# A minibinder for a phosphoadenosine phosphosulphate reductase domain-containing protein, mutation by mutation

The target was a phosphoadenosine phosphosulphate reductase domain-containing protein.

Target sequence: MALLHYGKPLVVMDSGGKDSAVCREIVRRSGVPHEIRHSLTTADAPQTVYYIRGQFKQAEETGIRCEVFFPYYKGQRTTMWRLIPAKKIPPTRIARYCCEVLKEGNGNGRFIVTGVRWAESYKRKQRGIYESFAKTKKNKIILNNDNDDRRMLFESCRLKSKHVCNPIIDWTDRDVWEYIRAEKIPVNPLYDMGFLRVGCIGCTMAGKQRYREFALFPTYKRAYIRAFEQMLLIRRQEGKDDSPGRWKDAQGVFHWWMEEDPMPGQYELLWDEETEELYY

Starting binder sequence: MVDYSKIYENPENFNKFMNKLFDIADKKEISEEFFIELSDLIGALEWLLLNPDGVDEAYEALRRLYKALYGKDLDDVTDEEAEEFIEELEKALQ

This is the structural model for those sequences.
């Protein structure tokens, strides 16, 4: 179906997590012509990147094309650390520009396969096995794997045309792990280190695991703090008001960014996707 | 000379190398140029984990970072600070 529609192989999006590994195996067993892609975020754990390298080498030995994409922003190579001051706000569950820039750009114009599942969150239960993303609100279909279902976040991706297949959409965590065990699928070693979710270090969607992530990878905590420092310098040069979030310094930004509950006197900050402006 | 093979052969060495870089960097005031080059070096080192042929890219990123920090060329054999910089990074990978 996808080859007839686009004239190109399916693209399996591999995040280095267990759900991606299962999707890779399902597509391989189906015999459908496909490629595998990984979007390097520059904030992945070394174990994830090393795991991807090993899995891609094995797949290429069987004739499957694998590619890793370095992220681009406004025509230039970028990193998570460059993006934070450029966007002038930390990446949050509301302002998820990191997903848009670092993860979602490499599948445009293709039929892609993702490991999205209903059991991952309440908001993913509104997703289907097959989705089409259009440039208008009349034809818009939800794409986001780890985001809430608010249209603001989805609208940041609406200008990209791609079709998505979610072959494990109705699988539970148990189903995923049972399949991995039964088929002896190699998984990211972070799961053996007690990780429940694999993604960018510090991702707001990881909840309390983020504290453990920064304990294991303190260099990424230092990278975020440096990026917040630069972000604050730019914000102050532009006359922006940092008092609502209590962003007195980079440590204050990091505290605001890490907490599940706001500090007393802290206002909830909102993100306007169209203007790329922070408001409250 | 920094032995980048220790980074892509053992993921734990990525953390050691990066922590040493931040220890050196924390002695300097932030500038936009320095921040950009530090950011790009982090990206290049993640690329190196994926592709050991990325050694040249990691080295060039390190050269740019050194120039941003010290205003000098890392390859200048008369630069005693460059020797100290490389020695500190090499120690992190022992």

All structures and outcomes described here were computed, and none was measured in an experiment.

## Step 1: W47->M

In the starting design, W47 on the binder's helix 3 lay against the target's L40, V68 and F70. Changing it to methionine made predicted binding much weaker.

M47 kept the contact with F70 and reached the target's R77, but no longer met L40 or V68. Although methionine is hydrophobic too, its thin, flexible chain probably could not cover this patch as a broad indole ring did. W47 was retained.

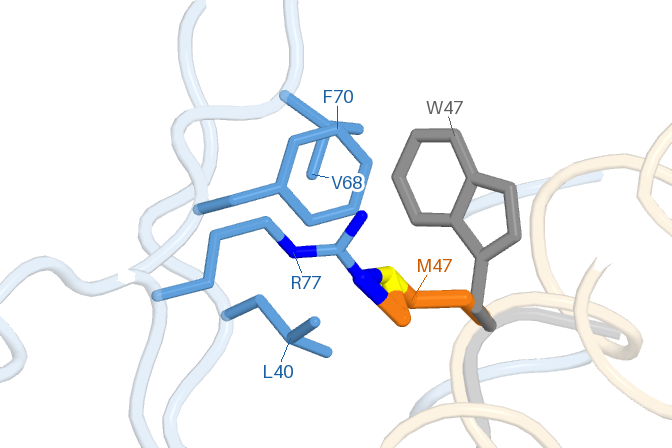
W47->M beside the target's L40, V68, F70 and R77, with the old side chain in gray, the new one in orange and target residues in blue. Throughout, dashed lines are the polar contacts of just the one model drawn; the description keeps to bonds found in a majority of the models.

## Step 2: S39->H

This mutation put histidine in place of the binder's S39, which touched the target's W81 and hydrogen-bonded to T79 and the backbone of R82. The variant was predicted to bind far more weakly and was set aside.

It could not be placed reliably on the target, so its contacts were uncertain. A plausible reading is that a ring was too bulky for a spot where serine sat close to the target's backbone.

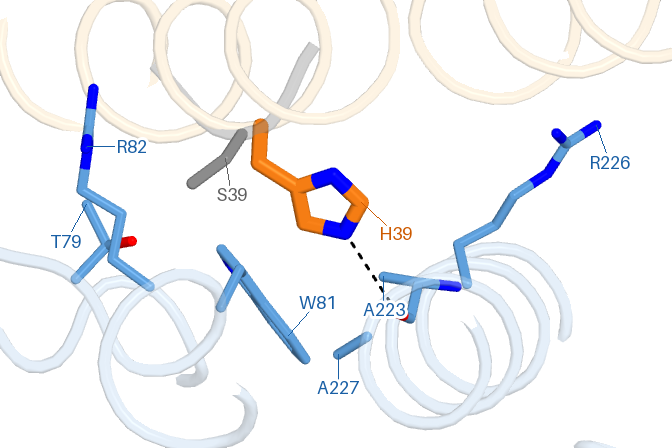
S39->H with nearby target residues, including T79, W81 and R82.

## Step 3: P11->L

The binder's P11, on helix 2, rested against the target's P46 and Y50. With leucine there, predicted binding weakened sharply.

No trustworthy bound arrangement emerged for this variant either. Proline offers a compact ring and restrains the backbone, and the longer leucine may have disturbed either the fit or the local shape. The working design kept P11.

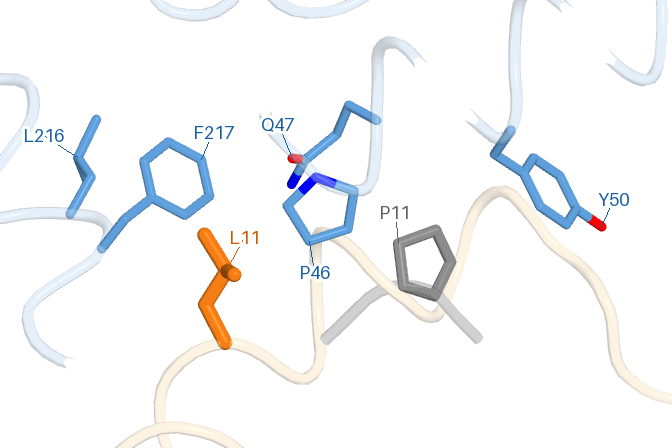
P11->L, with the variant overlaid on the working design's pose, near the target's P46, Q47 and Y50.

## Step 4: D40->L

On helix 3, the binder's D40 formed a salt bridge with the target's R82. Substituting leucine led to much weaker predicted binding, and D40 stayed.

L40 leaned on the target's R77, but the salt bridge was gone, and the binder's neighbouring S39 lost its contact with the target's W81. A nonpolar contact was apparently a poor exchange for a charge pair beside these arginines.

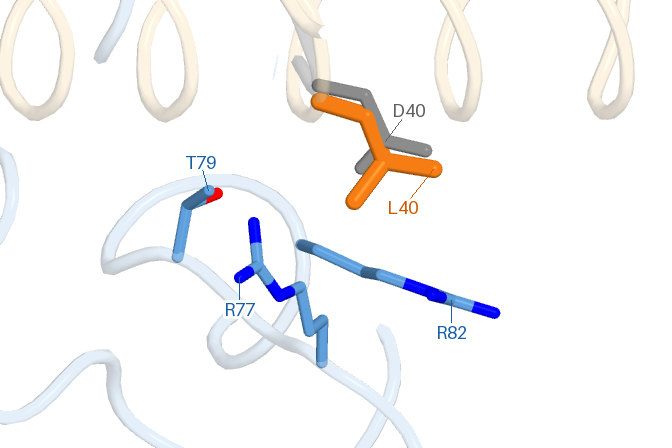
D40->L among the target's R77, T79 and R82.

## Step 5: P11->V

Valine was next to replace the binder's P11, the proline lying on the target's P46 and Y50. Predicted binding came out far weaker than for the working design, which was left as it was.

V11 touched both of those residues and Q47 as well, so the local contacts did not explain the drop. Farther away, the binder's M1 and V2 gained contacts, while its Y8 and E12 lost hydrogen bonds to the target's R53 and Q47, and its L49 left P46. The branched side chain may have changed how this end of the binder settled.

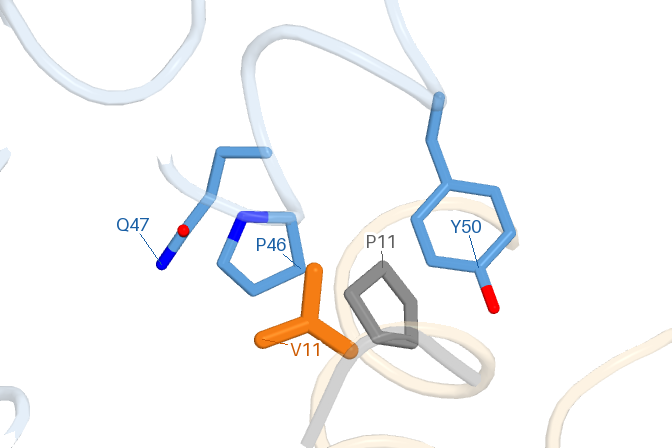
P11->V against the target's P46, Q47 and Y50.

## Step 6: D40->Y

Here the binder's D40, the salt-bridge partner of the target's R82, became tyrosine. The result was a large loss in predicted binding strength.

Y40 lay against R82 and hydrogen-bonded both to it and to the backbone of the target's R77, yet it carried no charge. Since leucine and tyrosine each made new contacts and each fared badly, the small, negatively charged side chain was probably what mattered. D40 was kept.

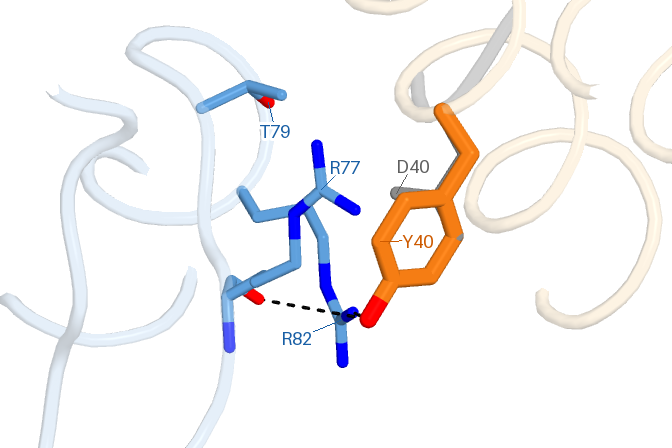
D40->Y shown with the target's R77, T79 and R82.

## Step 7: P11->W

Tryptophan took the place of the binder's P11, next to the target's P46 and Y50. Binding was predicted to be much weaker, so the starting sequence remained the working design.

The variant's position on the target was too uncertain for contacts to be read. As with leucine and valine, the side chain may have demanded more room than the site offered.

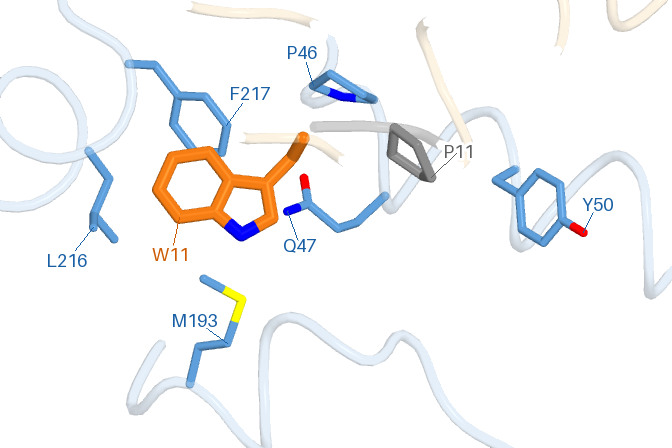
P11->W with surrounding target residues, including P46, Q47, Y50 and F217.

## Step 8: E46->Q

The binder's E46, on helix 3, touched the target's L40 and T42 and hydrogen-bonded to Y220 and the backbone of T42. It also sat close to the target's D44, another negative charge. Changing it to glutamine made predicted binding stronger, and this variant became the working design.

Q46 kept the packing on L40 and T42 and the bond to Y220, while its backbone partner switched from T42 to D44. Glutamine has nearly the shape of glutamate but is neutral and can donate hydrogen bonds, so the gain most likely came from relieving charge repulsion without losing the fit. It came even though the binder's S39 lost touch with the target's W81.

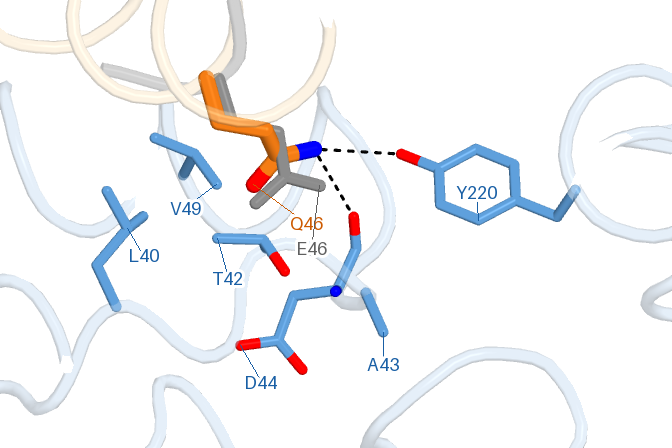
E46->Q near the target's L40, T42, D44 and Y220.

## Step 9: F35->Y

The binder's F35, on helix 3, nestled among the target's W81, P85, R226, A227 and Q230. Tyrosine, which adds only a hydroxyl, gave weaker predicted binding than the working design and was not adopted.

Y35 touched and hydrogen-bonded to R226 but left the other partners. The binder's E32 gained a salt bridge to R226, while its Y8, L49 and L50 lost some packing. The hydroxyl may not have fitted where the ring had been, displacing it and unsettling distant contacts.

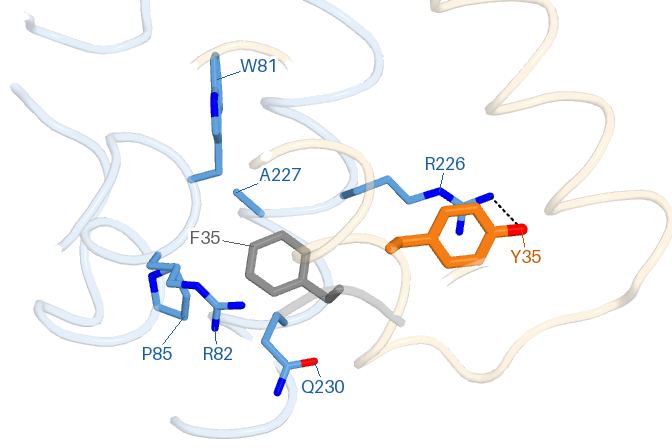
F35->Y among the target's W81, P85, R226, A227 and Q230.

## Step 10: F35->S

The same binder residue, F35, which spanned the target from W81 and P85 to Q230, was cut down to serine. Predicted binding stayed about the same, and the working design kept F35.

S35 touched only Q230, with a hydrogen bond to it, and the binder's S39 regained contact with the target's W81. These gains may have offset the loss of the ring, or the ring may have contributed less than its many neighbours suggested.

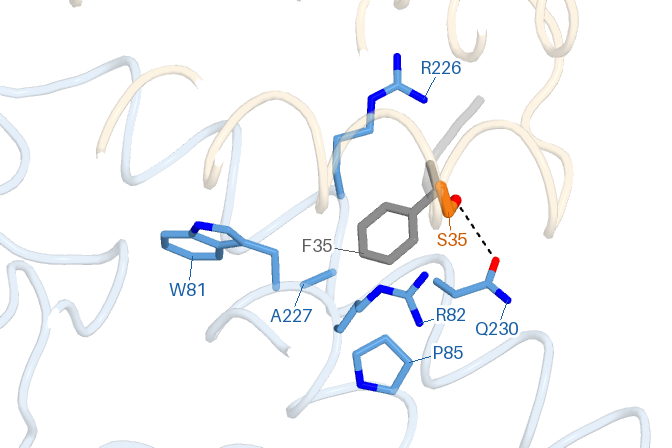
F35->S with target residues including W81, P85, R226 and Q230.

## Step 11: A44->S

A44, on the binder's helix 3, had no consistent contact with the target. Turning it into serine left predicted binding essentially unchanged.

S44 only grazed the target's R77. The binder's S39 picked up contacts with the target's T79, W81 and R82, with no evident benefit. Position 44 probably lay too near the rim for so small a change to matter, and alanine stayed.

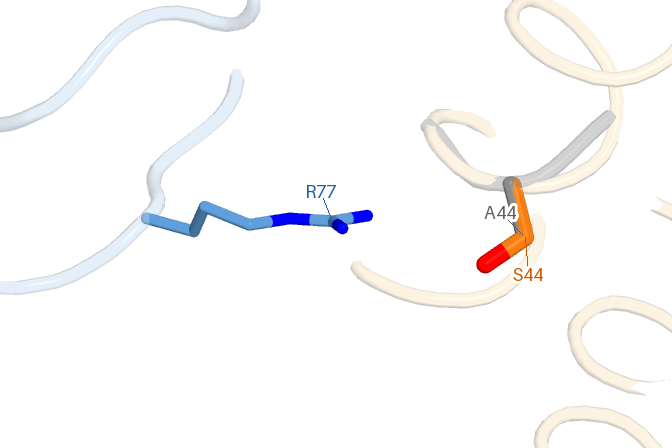
A44->S next to the target's R77.

## Step 12: Q46->M

The binder's Q46, which lay on the target's L40 and T42 and hydrogen-bonded to Y220 and the backbone of D44, was replaced with methionine. There was little difference in predicted binding, so Q46 was carried forward.

M46 packed against L40, T42 and Y220 without those hydrogen bonds. That two neutral side chains of similar length did about equally well supported the idea that removing the negative charge had mattered more than any particular bond.

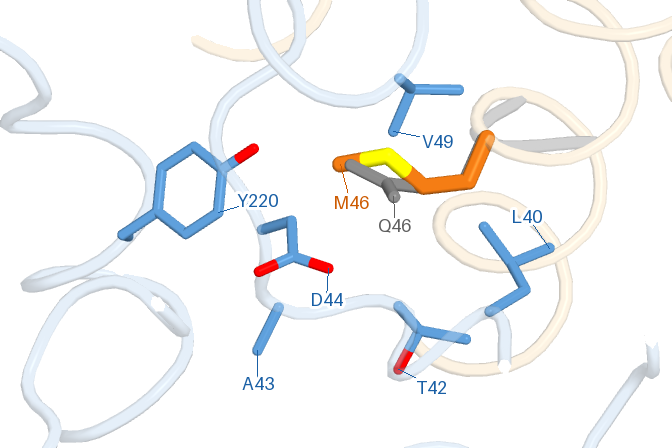
Q46->M beside the target's L40, T42, D44 and Y220.

## Step 13: F35->Q

Glutamine was substituted for the binder's F35, whose ring met the target's W81, P85, R226, A227 and Q230. Predicted binding was about level with that of the working design, which again kept F35.

Q35 still touched R226 and Q230, and the binder's S39 recovered its contact with W81, as it had in the serine variant. The site thus seemed not to need an aromatic ring. Tyrosine's difficulty was more likely its rigid extra length than its polarity.

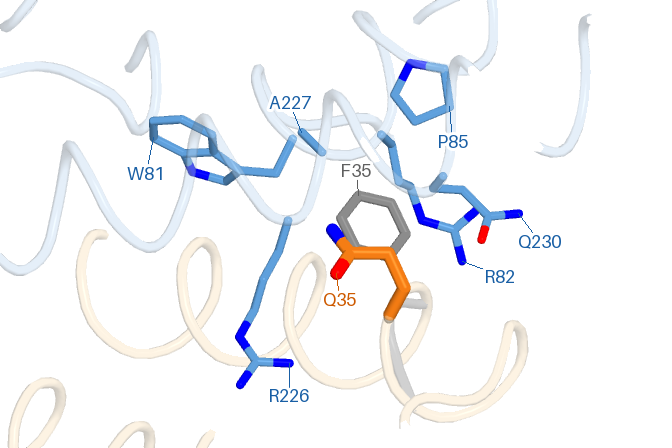
F35->Q shown with the target's W81, P85, R226, A227 and Q230.

## Step 14: F22->Q

On helix 2, the binder's F22 lay against the target's R222 and A223. Glutamine at this position weakened predicted binding greatly, and F22 was retained.

Q22 still touched R222 and made hydrogen bonds with the target's T219, R222 and R226, while the binder's L49 and L50 lost contact with the target's P46 and L40, respectively. A polar group must give up bonds to water as it enters an interface, so the new bonds probably did not repay the loss of the ring's hydrophobic packing.

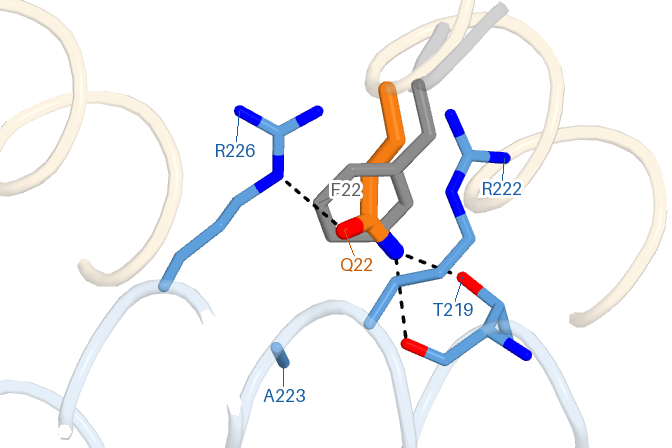
F22->Q against the target's T219, R222, A223 and R226.

## Step 15: P11->A

This step exchanged the binder's P11, in contact with the target's P46 and Y50, for alanine. Predicted binding barely moved, and proline was kept.

A11 touched the target's P46 and Q47, and the binder shifted on the surface. Its V2 and Y4 gained contacts with the target's P186, V187 and P189, while its Y8 left R53 and its F14 left Y220. Alanine was the only tolerated replacement tried here, suggesting that small size mattered more than proline's ring, although the shift made that comparison less clean.

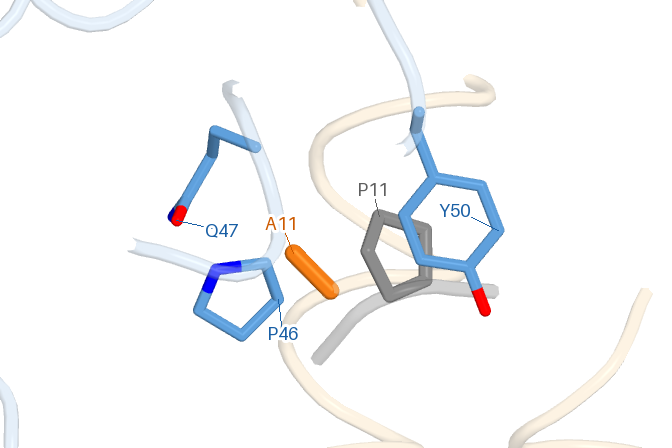
P11->A near the target's P46, Q47 and Y50.

## Step 16: I42->W

The binder's I42, on helix 3, touched only the target's W81. When it was enlarged to tryptophan, predicted binding became stronger, and the mutation joined the working design.

W42 kept that contact, extended to the target's T219, Y220 and A223, and hydrogen-bonded to the backbone of the target's T42. The indole probably filled space that isoleucine had left open, with its NH available as a donor. This apparently outweighed the loss of the binder's M18 contact with T219 and its Q46 bond to the backbone of D44.

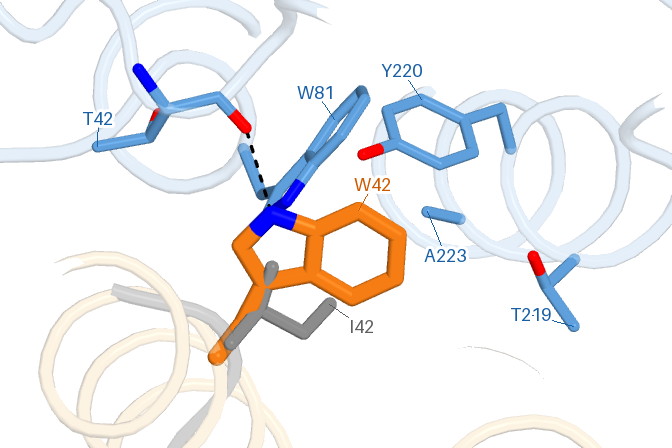
I42->W among the target's T42, W81, T219, Y220 and A223.

## The final design: E46->Q and I42->W

The best design overall carried E46->Q and I42->W, and its predicted binding was much stronger than that of the start. Its interface was modelled with confidence.

Final binder sequence: MVDYSKIYENPENFNKFMNKLFDIADKKEISEEFFIELSDLWGALQWLLLNPDGVDEAYEALRRLYKALYGKDLDDVTDEEAEEFIEELEKALQ

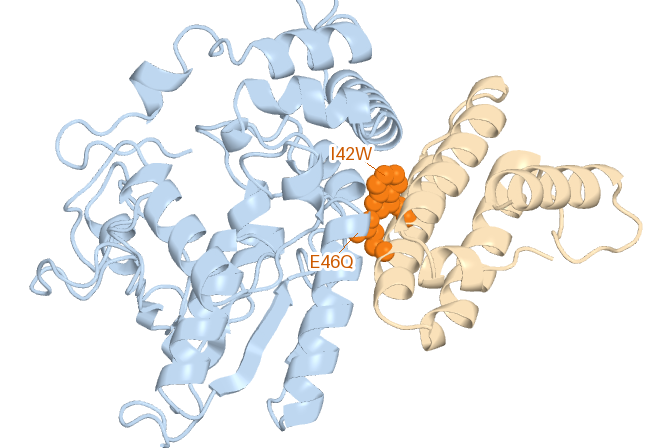
The whole final complex, with the target in pale blue, the binder in pale orange and the side chains from E46->Q and I42->W as orange spheres.

## What this target wants from a binder

The predictions favored large aromatic side chains at three binder positions: W42 between the target's W81 and Y220, W47 over V68 and F70, and F22 against R222 and A223. Smaller residues tried at these sites gave weaker predicted binding, even when they added hydrogen bonds.

They also favored charges suited to their surroundings. Binder position 40 did best as aspartate opposite the target's R82, whereas position 46, near the target's D44, did better as neutral glutamine or methionine. The binder's D23, D26 and E57 also paired with target arginines in the final model, but were never varied.

Compact residues were preferred at binder position 11 (proline or alanine) and, on the evidence of one substitution, at position 39 (serine). Position 35 accepted phenylalanine, serine or glutamine, and position 44 alanine or serine. By these predictions, the choices to avoid in the binder were added bulk at 11 or 39, tyrosine at 35, a negative charge at 46, loss of the charge at 40, and loss of the rings at 22, 42 or 47.